# Designing an antibody Fv against UPF0235 protein SULAZ_1705

The target is the bacterial UPF0235 protein SULAZ_1705: MRIKVKVKPGSSKNEVKKIEENFYEVRCTTIPEKGKANDKVIELMSEYLDVPKSRIKIIKGHSSREKEIEIE

The starting antibody, with VH and VL each numbered sequentially: VH: QVQLVQSGAEVKKPGSSVKVSCKASGGTFSTSIIHWVRQAPGQGLEYLGYINLEINLINYNEKFKGRVTITADKSTSTAYMELSSLRSEDTAVYYCARRFMDISAIEHLYWGQGTMVTVSS VL: DVVMTQSPLSLPVTLGQPASISCRSSQSLLDDNGNNHLYWFQQRPGQSPRRLIYKGSGRVSGVPDRFSGSGSGTDFTLKISRVEAEDVGVYYCMQSYEFPRTFGQGTKLEIK

Computed backbone of the complex, before any changes:
């Protein structure tokens, strides 16, 4: 299944919010370095959805605040 | 107050099916993850699978995938686990457990009281 | 499936004394961000399980501070600094790093 994510780095807390069907906002406290930001998004979505990180892939927007993830 | 109330004990014959209900109260049901776990008498815990109600994602333990069906009814805030083709080794207490989607609450897991399913001829 | 192995399986303890339960996984539960996907549960006689420890060492709110979790990777320990009568029950470790979630066999803690 595919889910869209909008990332807001430098936030006051780590948080995942549902915006609409299959669309989430991910707030991160860390200032993003590209690879680190993507790892953090996968971690937060994994915890939020209760899905193992190994089943979550970023398939679009690796260097964008607007990402698409696939859950296998 | 968060509470999970499961359906009552059942006695079943081999080859039949059982459907256990888990009615949730407190918090928002549609943003929950409902886990199902069983415990045979005198044995440890065994994981069956879950439903993520936020994204409508269901995952089954491969051991049970052909026999277990997990569903939910958002209008009644009730999750269900159905186990088909029952065998005597399926005799167990079946638990539902609920986690909210809020990361600040991720540490908490709320359990139902358990439903004893006895399979005997 | 990830195999979780607990020891001891039976743990008689004198009231007021410490208790220690070991859990070993067949693969590392440590992720790239330094989190251990290991949880400890307590099941008192006749009750549903409850979570005590999340992510290897985090104590769930409302769990007494005499309970602590430690370890990383493949080796984890649950400690009770001073056992009380209410601590009688079976303790399980569980991993959530790989699907399906798997539990250890359980450690039955009894007062001797």
């Amino acid at each position: 299944m595919r889910i869209k994510v909008k990332v807001k780095p430098g936030s006051s807390k780590n948080e995942v919010k549902k915006i609409e069907e299959n669309f989430y906002e991910v707030r991160c406290t860390t200032i993003p370095e590209k690879g680190k930001a993507n790892d953090k998004v996968i971690e937060l979505m994994s915890e939020y959805l209760d899905v193992p990180k190994s089943r979550i892939k970023i398939i679009k927007g690796h260097s964008s605040r607007e990402k698409e993830i696939e859950i296998e | 107050q968060v509470q999970l109330v499961q359906s009552g004990a059942e006695v079943k014959k081999p080859g039949s099916s059982v459907k256990v209900s888990c009615k949730a109260s407190g918090g928002t049901f549609s943003t929950s993850i409902i886990h199902w776990v069983r415990q045979a008498p005198g044995q440890g815990l065994e994981y069956l699978g879950y439903i993520n109600l936020e994204i409508n994602l269901i995952n089954y333990n491969e051991k049970f995938k052909g026999r277990v069906t997990i569903t939910a009814d958002k209008s009644t805030s009730t999750a269900y686990m159905e186990l088909s083709s029952l065998r005597s080794e399926d005799t167990a207490v079946y638990y539902c457990a609920r986690r909210f989607m809020d990361i600040s609450a991720i540490e908490h897991l709320y359990w139902g009281q358990g439903t004893m399913v006895t399979v005997s001829s | 499936d990830v195999v979780m192995t607990q020891s001891p399986l039976s743990l008689p303890v004198t009231l007021g004394q410490p208790a220690s339960i070991s859990c070993r996984s067949s693969q590392s539960l440590l992720d790239d961000n330094g989190n251990n996907h290991l949880y400890w549960f307590q099941q008192r006689p006749g009750q549903s399980p409850r979570r005590l420890i999340y992510k290897g060492s985090g104590r769930v709110s409302g769990v007494p501070d005499r309970f602590s979790g430690s370890g990383s990777g493949t080796d984890f320990t649950l400690k009770i600094s001073r056992v009380e009568a209410e601590d009688v029950g079976v303790y399980y470790c569980m991993q959530s790093y790989e699907f399906p979630r798997t539990f250890g066999q359980g450690t039955k803690l009894e007062i001797k």

All structures here are computer models, and all outcomes are predictions drawn from them, not measurements.

## The VH loops CDR-H2 and CDR-H3

Round 1. What does an aromatic ring do in CDR-H2, with VH L57F?

Result: The change is predicted to stabilize the complex and enters the working design. VH Leu57 only grazes target Met1, Val51 and Ile71, whereas phenylalanine rests against Val51, Arg55 and Ile71. The larger side chain probably fills the space better, outweighing the loss of a hydrogen bond from VH Asn59 to target Arg55.

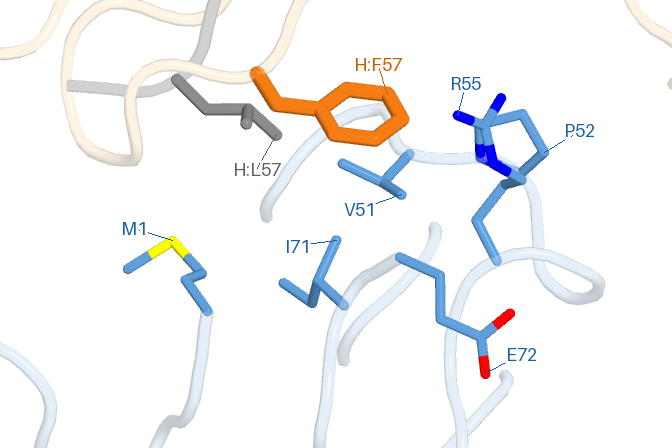
VH L57F, with the old side chain gray, the new one orange, and target residues including Val51, Arg55 and Ile71 blue. Only one of the repeated predictions is pictured each time, with dashes for its possible hydrogen bonds; some don't hold up in repeat predictions, and the text doesn't count them.

Round 2. How does a branched side chain fare in CDR-H3, with VH M101I?

Result: It ranks about the same, so methionine stays. VH Met101 lies against target Tyr48 and Leu49, while isoleucine reaches only Tyr48. The contact with Leu49 seems dispensable from this position.

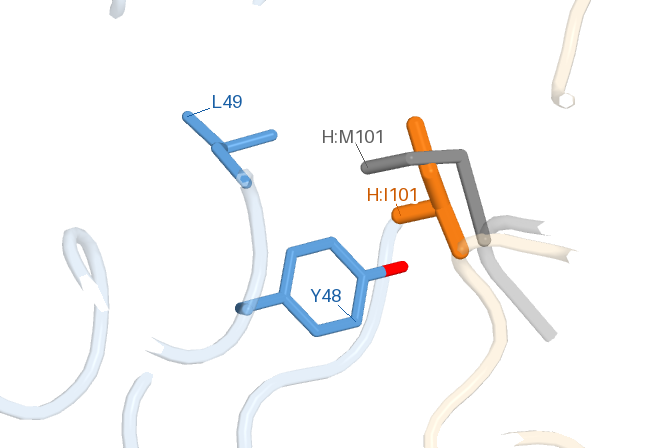
VH M101I beside target Tyr48 and Leu49.

Round 3. What happens when VH F57K replaces the ring with a positive charge?

Result: The calculation disfavors it, and phenylalanine remains. Lysine gives up the packing against target Val51, Arg55 and Ile71 and merely brushes Glu72. Hydrogen bonds from VH Tyr50 and VL Asn33 also disappear. A flexible cation is probably ill suited to a largely nonpolar patch beside an arginine.

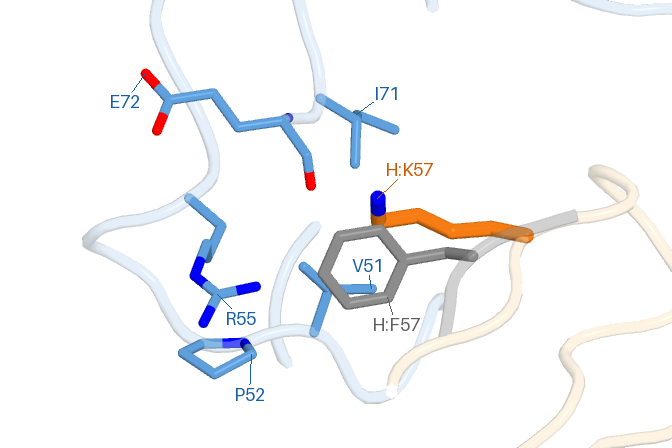
VH F57K with target Val51, Arg55, Ile71 and Glu72.

## The VL loops CDR-L1 and CDR-L3

Round 4. Does the length of an amide matter in CDR-L1, with VL N33Q?

Result: The change is predicted to be tolerated but is not kept. VL Asn33 packs against target Lys40 and hydrogen-bonds to it; glutamine only skims Lys40 and Glu43. That bond apparently adds little, as is common for polar contacts that compete with water.

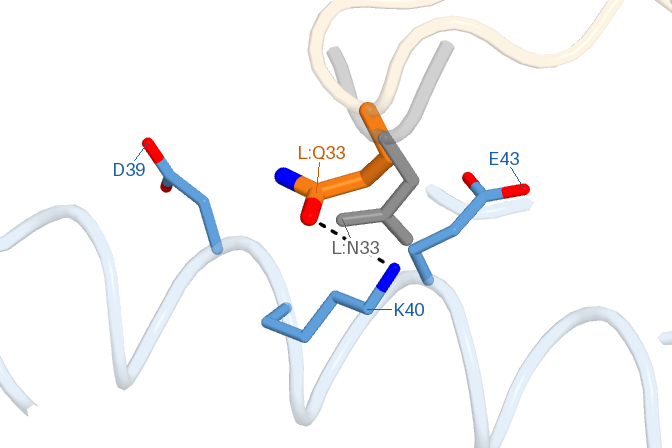
VL N33Q near target Asp39, Lys40 and Glu43, with the old binder overlaid on the new pose.

Round 5. What comes of trading a ring for an acid in CDR-L3, with VL F99D?

Result: This is a better predicted binder and becomes the working design. Like phenylalanine, VL Asp99 sits against target Pro52, but it also contacts Arg55 and forms a salt bridge with it. That charge pairing is the likely benefit.

Nearby, VL Glu98 gains a hydrogen bond to target Ser54, and VL Arg101 replaces VH Tyr50 in bonding to the backbone of target Asp50. VH Phe57 loses its packing against target Val51.

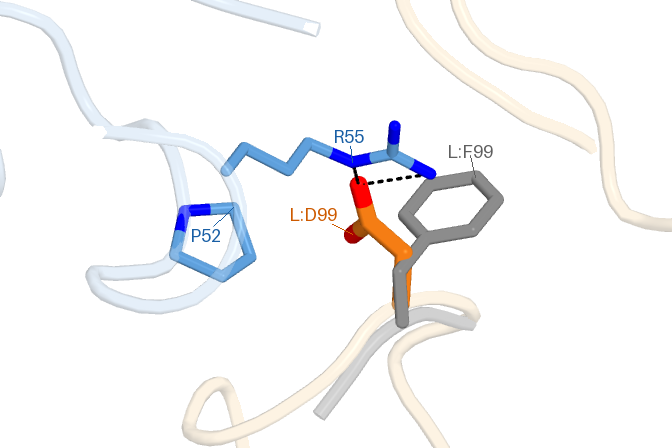
VL F99D with target Pro52 and Arg55, the old binder overlaid on the new pose.

## Around target Tyr48

Round 6. What if VH M101A trims this CDR-H3 side chain to a methyl group?

Result: The design ranks higher, and alanine is carried forward. It keeps the contact with target Tyr48 and gives up Leu49, which VH Ile33 and Glu54 now touch. VH Asp102 gains a backbone-to-backbone hydrogen bond with target Tyr48, although VH Arg99 loses its bond to that backbone and VL Glu98 its bond to target Ser54. A small side chain may let the loop settle more snugly.

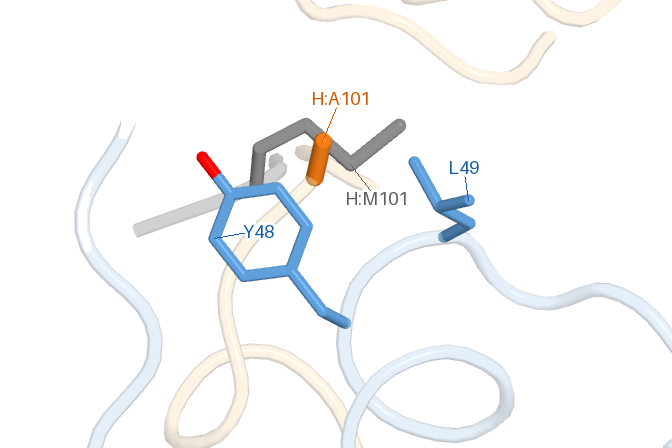
VH M101A next to target Tyr48 and Leu49.

Round 7. And what does a large ring do there, with VH A101W?

Result: It is predicted to destabilize the complex severely, so alanine stays. Tryptophan itself makes more contact, lying against target Glu47 and Tyr48 and hydrogen-bonding to the Tyr48 backbone. However, the backbone bond from VH Asp102 is lost, along with some packing by VH Glu54 and Ile103. The bulky ring probably displaces its neighbors.

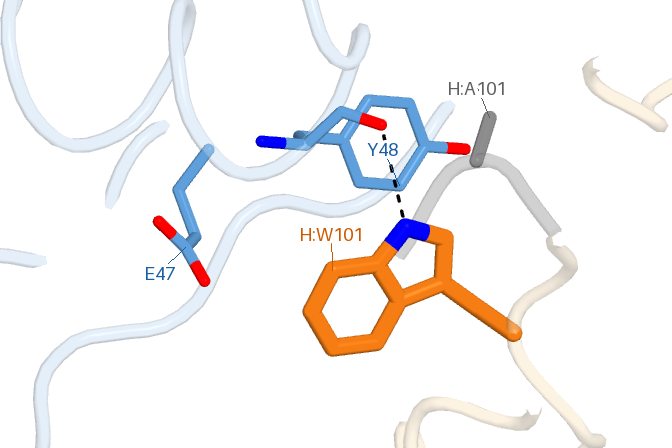
VH A101W with target Glu47 and Tyr48, the old binder overlaid on the new pose.

Round 8. How does a shorter acid do in CDR-H2, with VH E54D?

Result: The ranking hardly moves, and glutamate is retained. Aspartate preserves the salt bridge to target Lys18 and the hydrogen bond to Tyr24, but no longer packs against Tyr48 or Leu49. That extra packing appears to count for little.

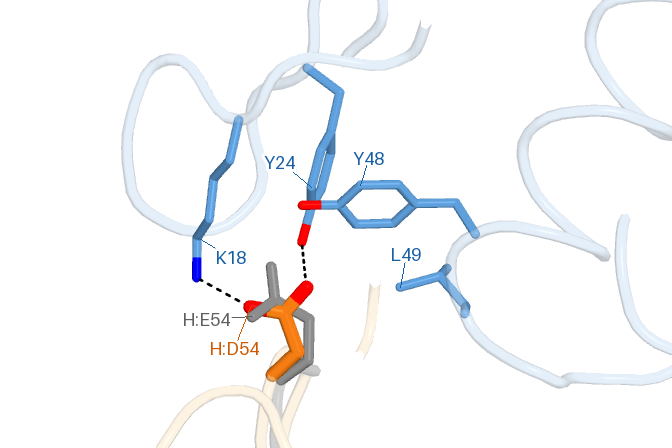
VH E54D among target Lys18, Tyr24, Tyr48 and Leu49.

Round 9. What does a more flexible side chain bring to CDR-H3, with VH I103M?

Result: The calculation has no clear preference, so isoleucine stays. VH Ile103 covers target Glu15, Val16, Leu44 and Tyr48, while methionine covers Val16, Glu47 and Tyr48. With contacts both gained and lost elsewhere, this looks like an even exchange.

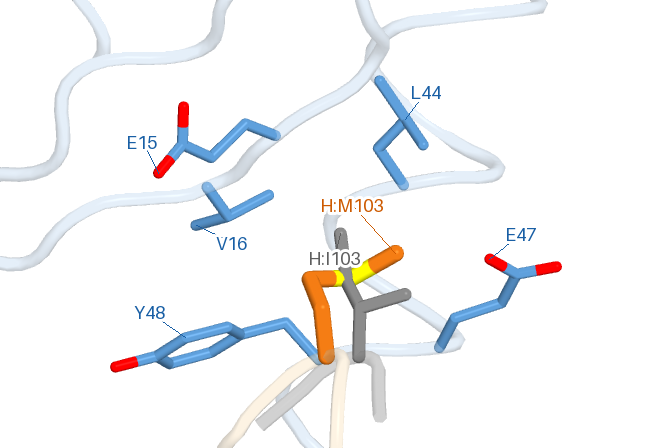
VH I103M with target Glu15, Val16, Leu44, Glu47 and Tyr48.

## Charged residues on VL

Round 10. Does the kind of positive charge matter in CDR-L2, with VL K55R?

Result: Arginine is predicted to be tolerated, with no advantage, and lysine remains. Both lie against target Glu47 and form a salt bridge with it, so either cation seems to serve.

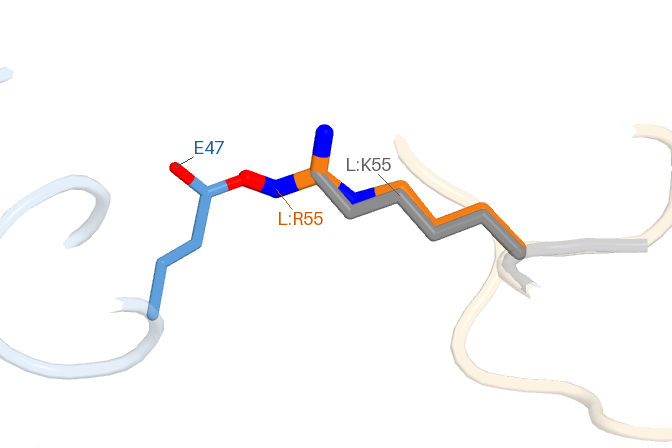
VL K55R beside target Glu47.

Round 11. What follows when VL D32Q removes a negative charge from CDR-L1?

Result: The variant ranks about level with the working design and is set aside. VL Asp32 sits near the like charge of target Asp39. Glutamine removes that pairing and only grazes Asp39 and Lys53, while VL His37 gains contact with target Lys53. Any repulsion is probably weak.

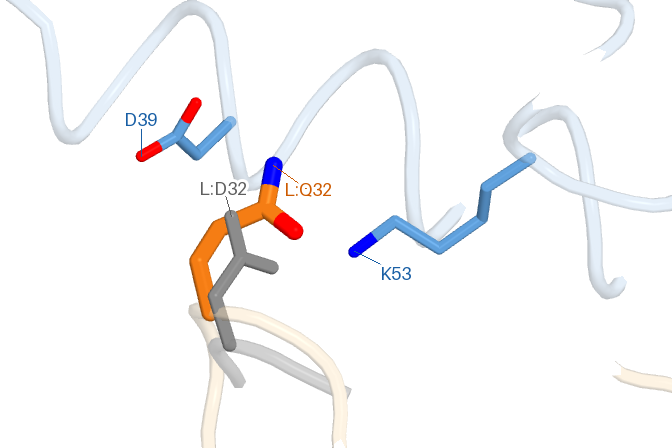
VL D32Q near target Asp39 and Lys53.

## Target Leu49 and the surrounding loops

Round 12. What happens when VH N52V swaps a polar CDR-H2 residue for a nonpolar one?

Result: The calculation favors valine, which joins the working design. VH Asn52 hydrogen-bonds to the backbone of target Leu49; valine packs against that residue instead. VH Glu54 and Ile55 gain contact with target Tyr24, and Glu54 gains a hydrogen bond to target Tyr48 while losing its Lys18 salt bridge and Leu49 contact. Compact nonpolar packing seems to suit this spot better than the amide does.

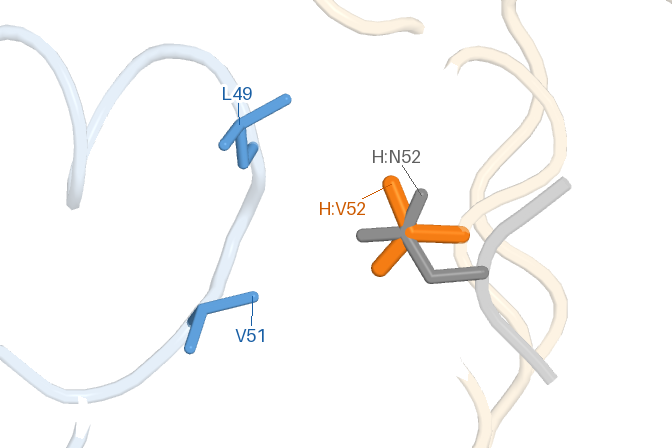
VH N52V with target Leu49 and Val51.

Round 13. How does a larger polar residue fare in CDR-L3, with VL S96N?

Result: Predicted binding is essentially unchanged, and serine stays. Serine lightly touches target Pro52, and asparagine only brushes Asp50 and Pro52. VL Arg101 loses its packing against target Pro52 at no evident cost.

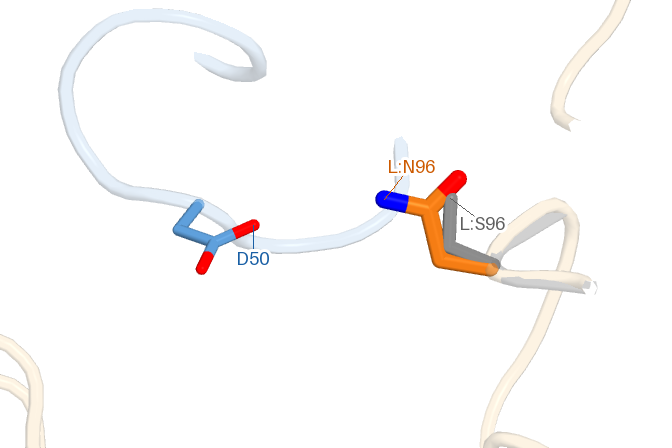
VL S96N near target Asp50.

Round 14. What does VH I103M do now that VH Val52 is in place?

Result: It again ranks about the same and is not adopted. Isoleucine now contacts target Asn14, Leu44, Glu47 and Tyr48, while methionine contacts Val16 and Tyr48. The VH Asp102 backbone bond also disappears, which suggests that this bond alone cannot explain the outcomes at VH position 101.

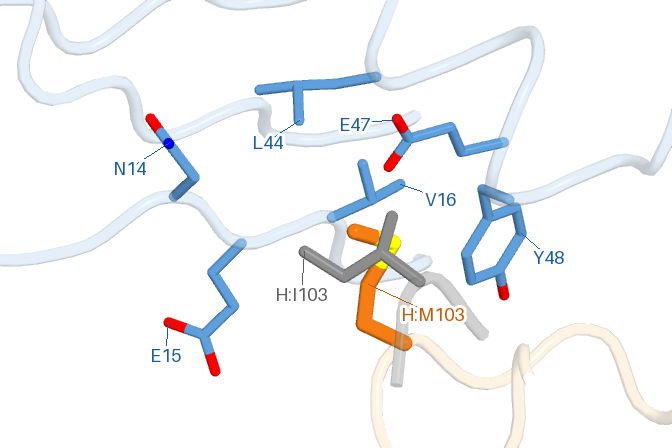
VH I103M among target residues including Asn14, Val16, Leu44, Glu47 and Tyr48.

Round 15. Does removing a hydroxyl from CDR-L3 matter, with VL Y97F?

Result: The change is predicted to be neutral, so tyrosine remains. Either ring makes only glancing contact with target Pro52 and Ser54, leaving the hydroxyl no apparent role in the interface. Elsewhere, VH Ile55 loses its packing against target Tyr24.

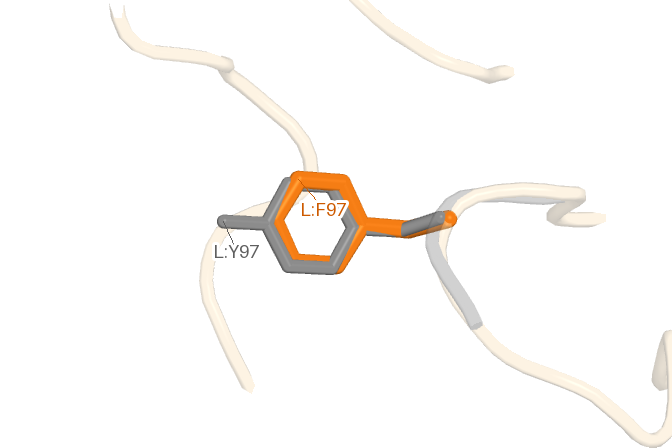
VL Y97F, with no target residue close enough to draw.

Round 16. What about a modest increase in size in CDR-H3, with VH A101V?

Result: Valine ranks alongside alanine, which is kept. Both rest against target Tyr48, and with valine VH Asp102 packs there too. The position evidently has room for a little more than a methyl group.

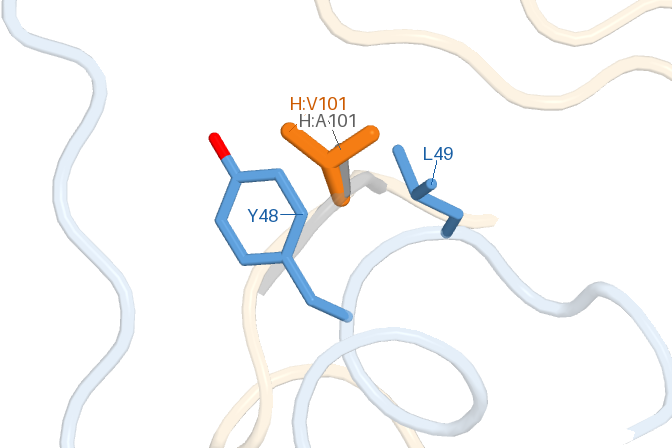
VH A101V beside target Tyr48 and Leu49.

Round 17. What does adding a side chain to CDR-L2 do, with VL G58N?

Result: The calculation is indifferent, and glycine stays. Neither residue makes consistent contact with the target, which probably explains the lack of effect.

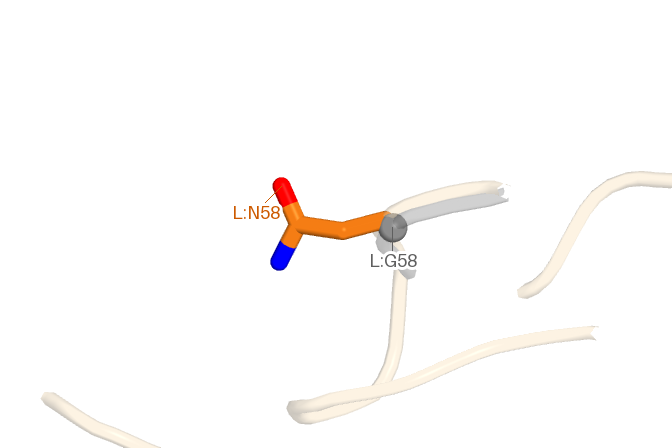
VL G58N, with no target residue near enough to show.

Round 18. How does an aromatic residue fare in CDR-H2, with VH V52Y?

Result: This is a far poorer predicted binder, and valine is retained. VH Val52 fits against target Leu49, but the tyrosine variant yields no reliable model of the complex, so its contacts cannot be read. Crowding is a plausible but unconfirmed cause.

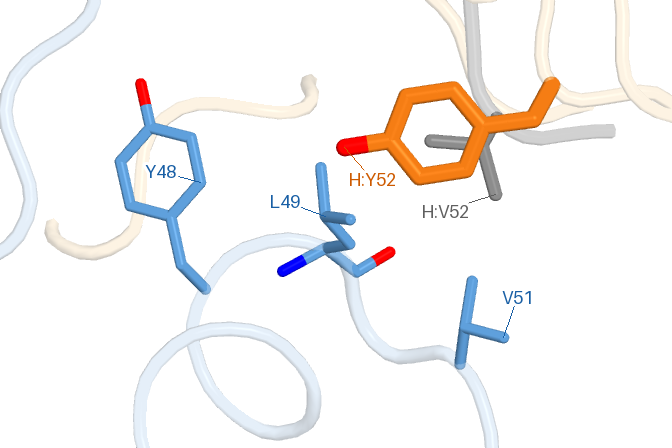
VH V52Y with target Tyr48, Leu49 and Val51.

## The interface as a whole

The highest-ranked design combines VH N52V, L57F and M101A with VL F99D. It is a far better predicted binder than the start, and its interface is modeled with confidence.

Its sequence: VH: QVQLVQSGAEVKKPGSSVKVSCKASGGTFSTSIIHWVRQAPGQGLEYLGYIVLEINFINYNEKFKGRVTITADKSTSTAYMELSSLRSEDTAVYYCARRFADISAIEHLYWGQGTMVTVSS VL: DVVMTQSPLSLPVTLGQPASISCRSSQSLLDDNGNNHLYWFQQRPGQSPRRLIYKGSGRVSGVPDRFSGSGSGTDFTLKISRVEAEDVGVYYCMQSYEDPRTFGQGTKLEIK

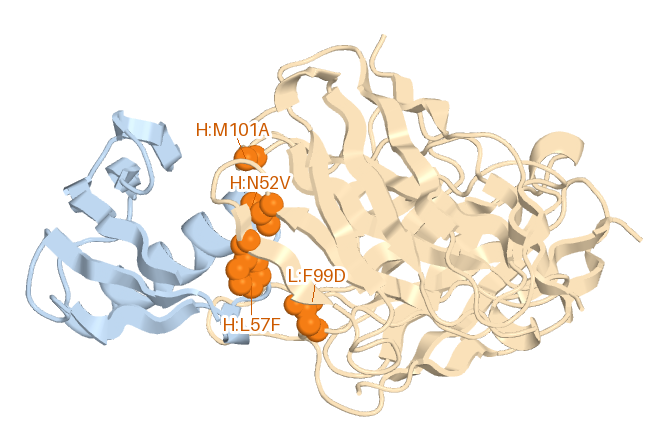
The whole final complex, with the target pale blue, the binder pale orange, and side chains that differ from the start as orange spheres.

The predictions favor a binder that surrounds the target stretch from Glu47 to Arg55 with nonpolar side chains of matching size. That means compact valine at VH 52 against target Leu49, phenylalanine at VH 57 against target Arg55 and Ile71, and alanine or valine at VH 101 against target Tyr48. VH 103 accepts isoleucine or methionine.

Around this packing, the predictions favor complementary charges: an acid at VL 99 for target Arg55, and either lysine or arginine at VL 55 for target Glu47. In the final model, VH His35, VH Arg99 and VL Arg101 all engage target Asp50, though no round tests them.

The changes to avoid, by these calculations, are large aromatic rings at VH 52 or 101 and lysine at VH 57. Changes at lightly engaged VL positions make little predicted difference.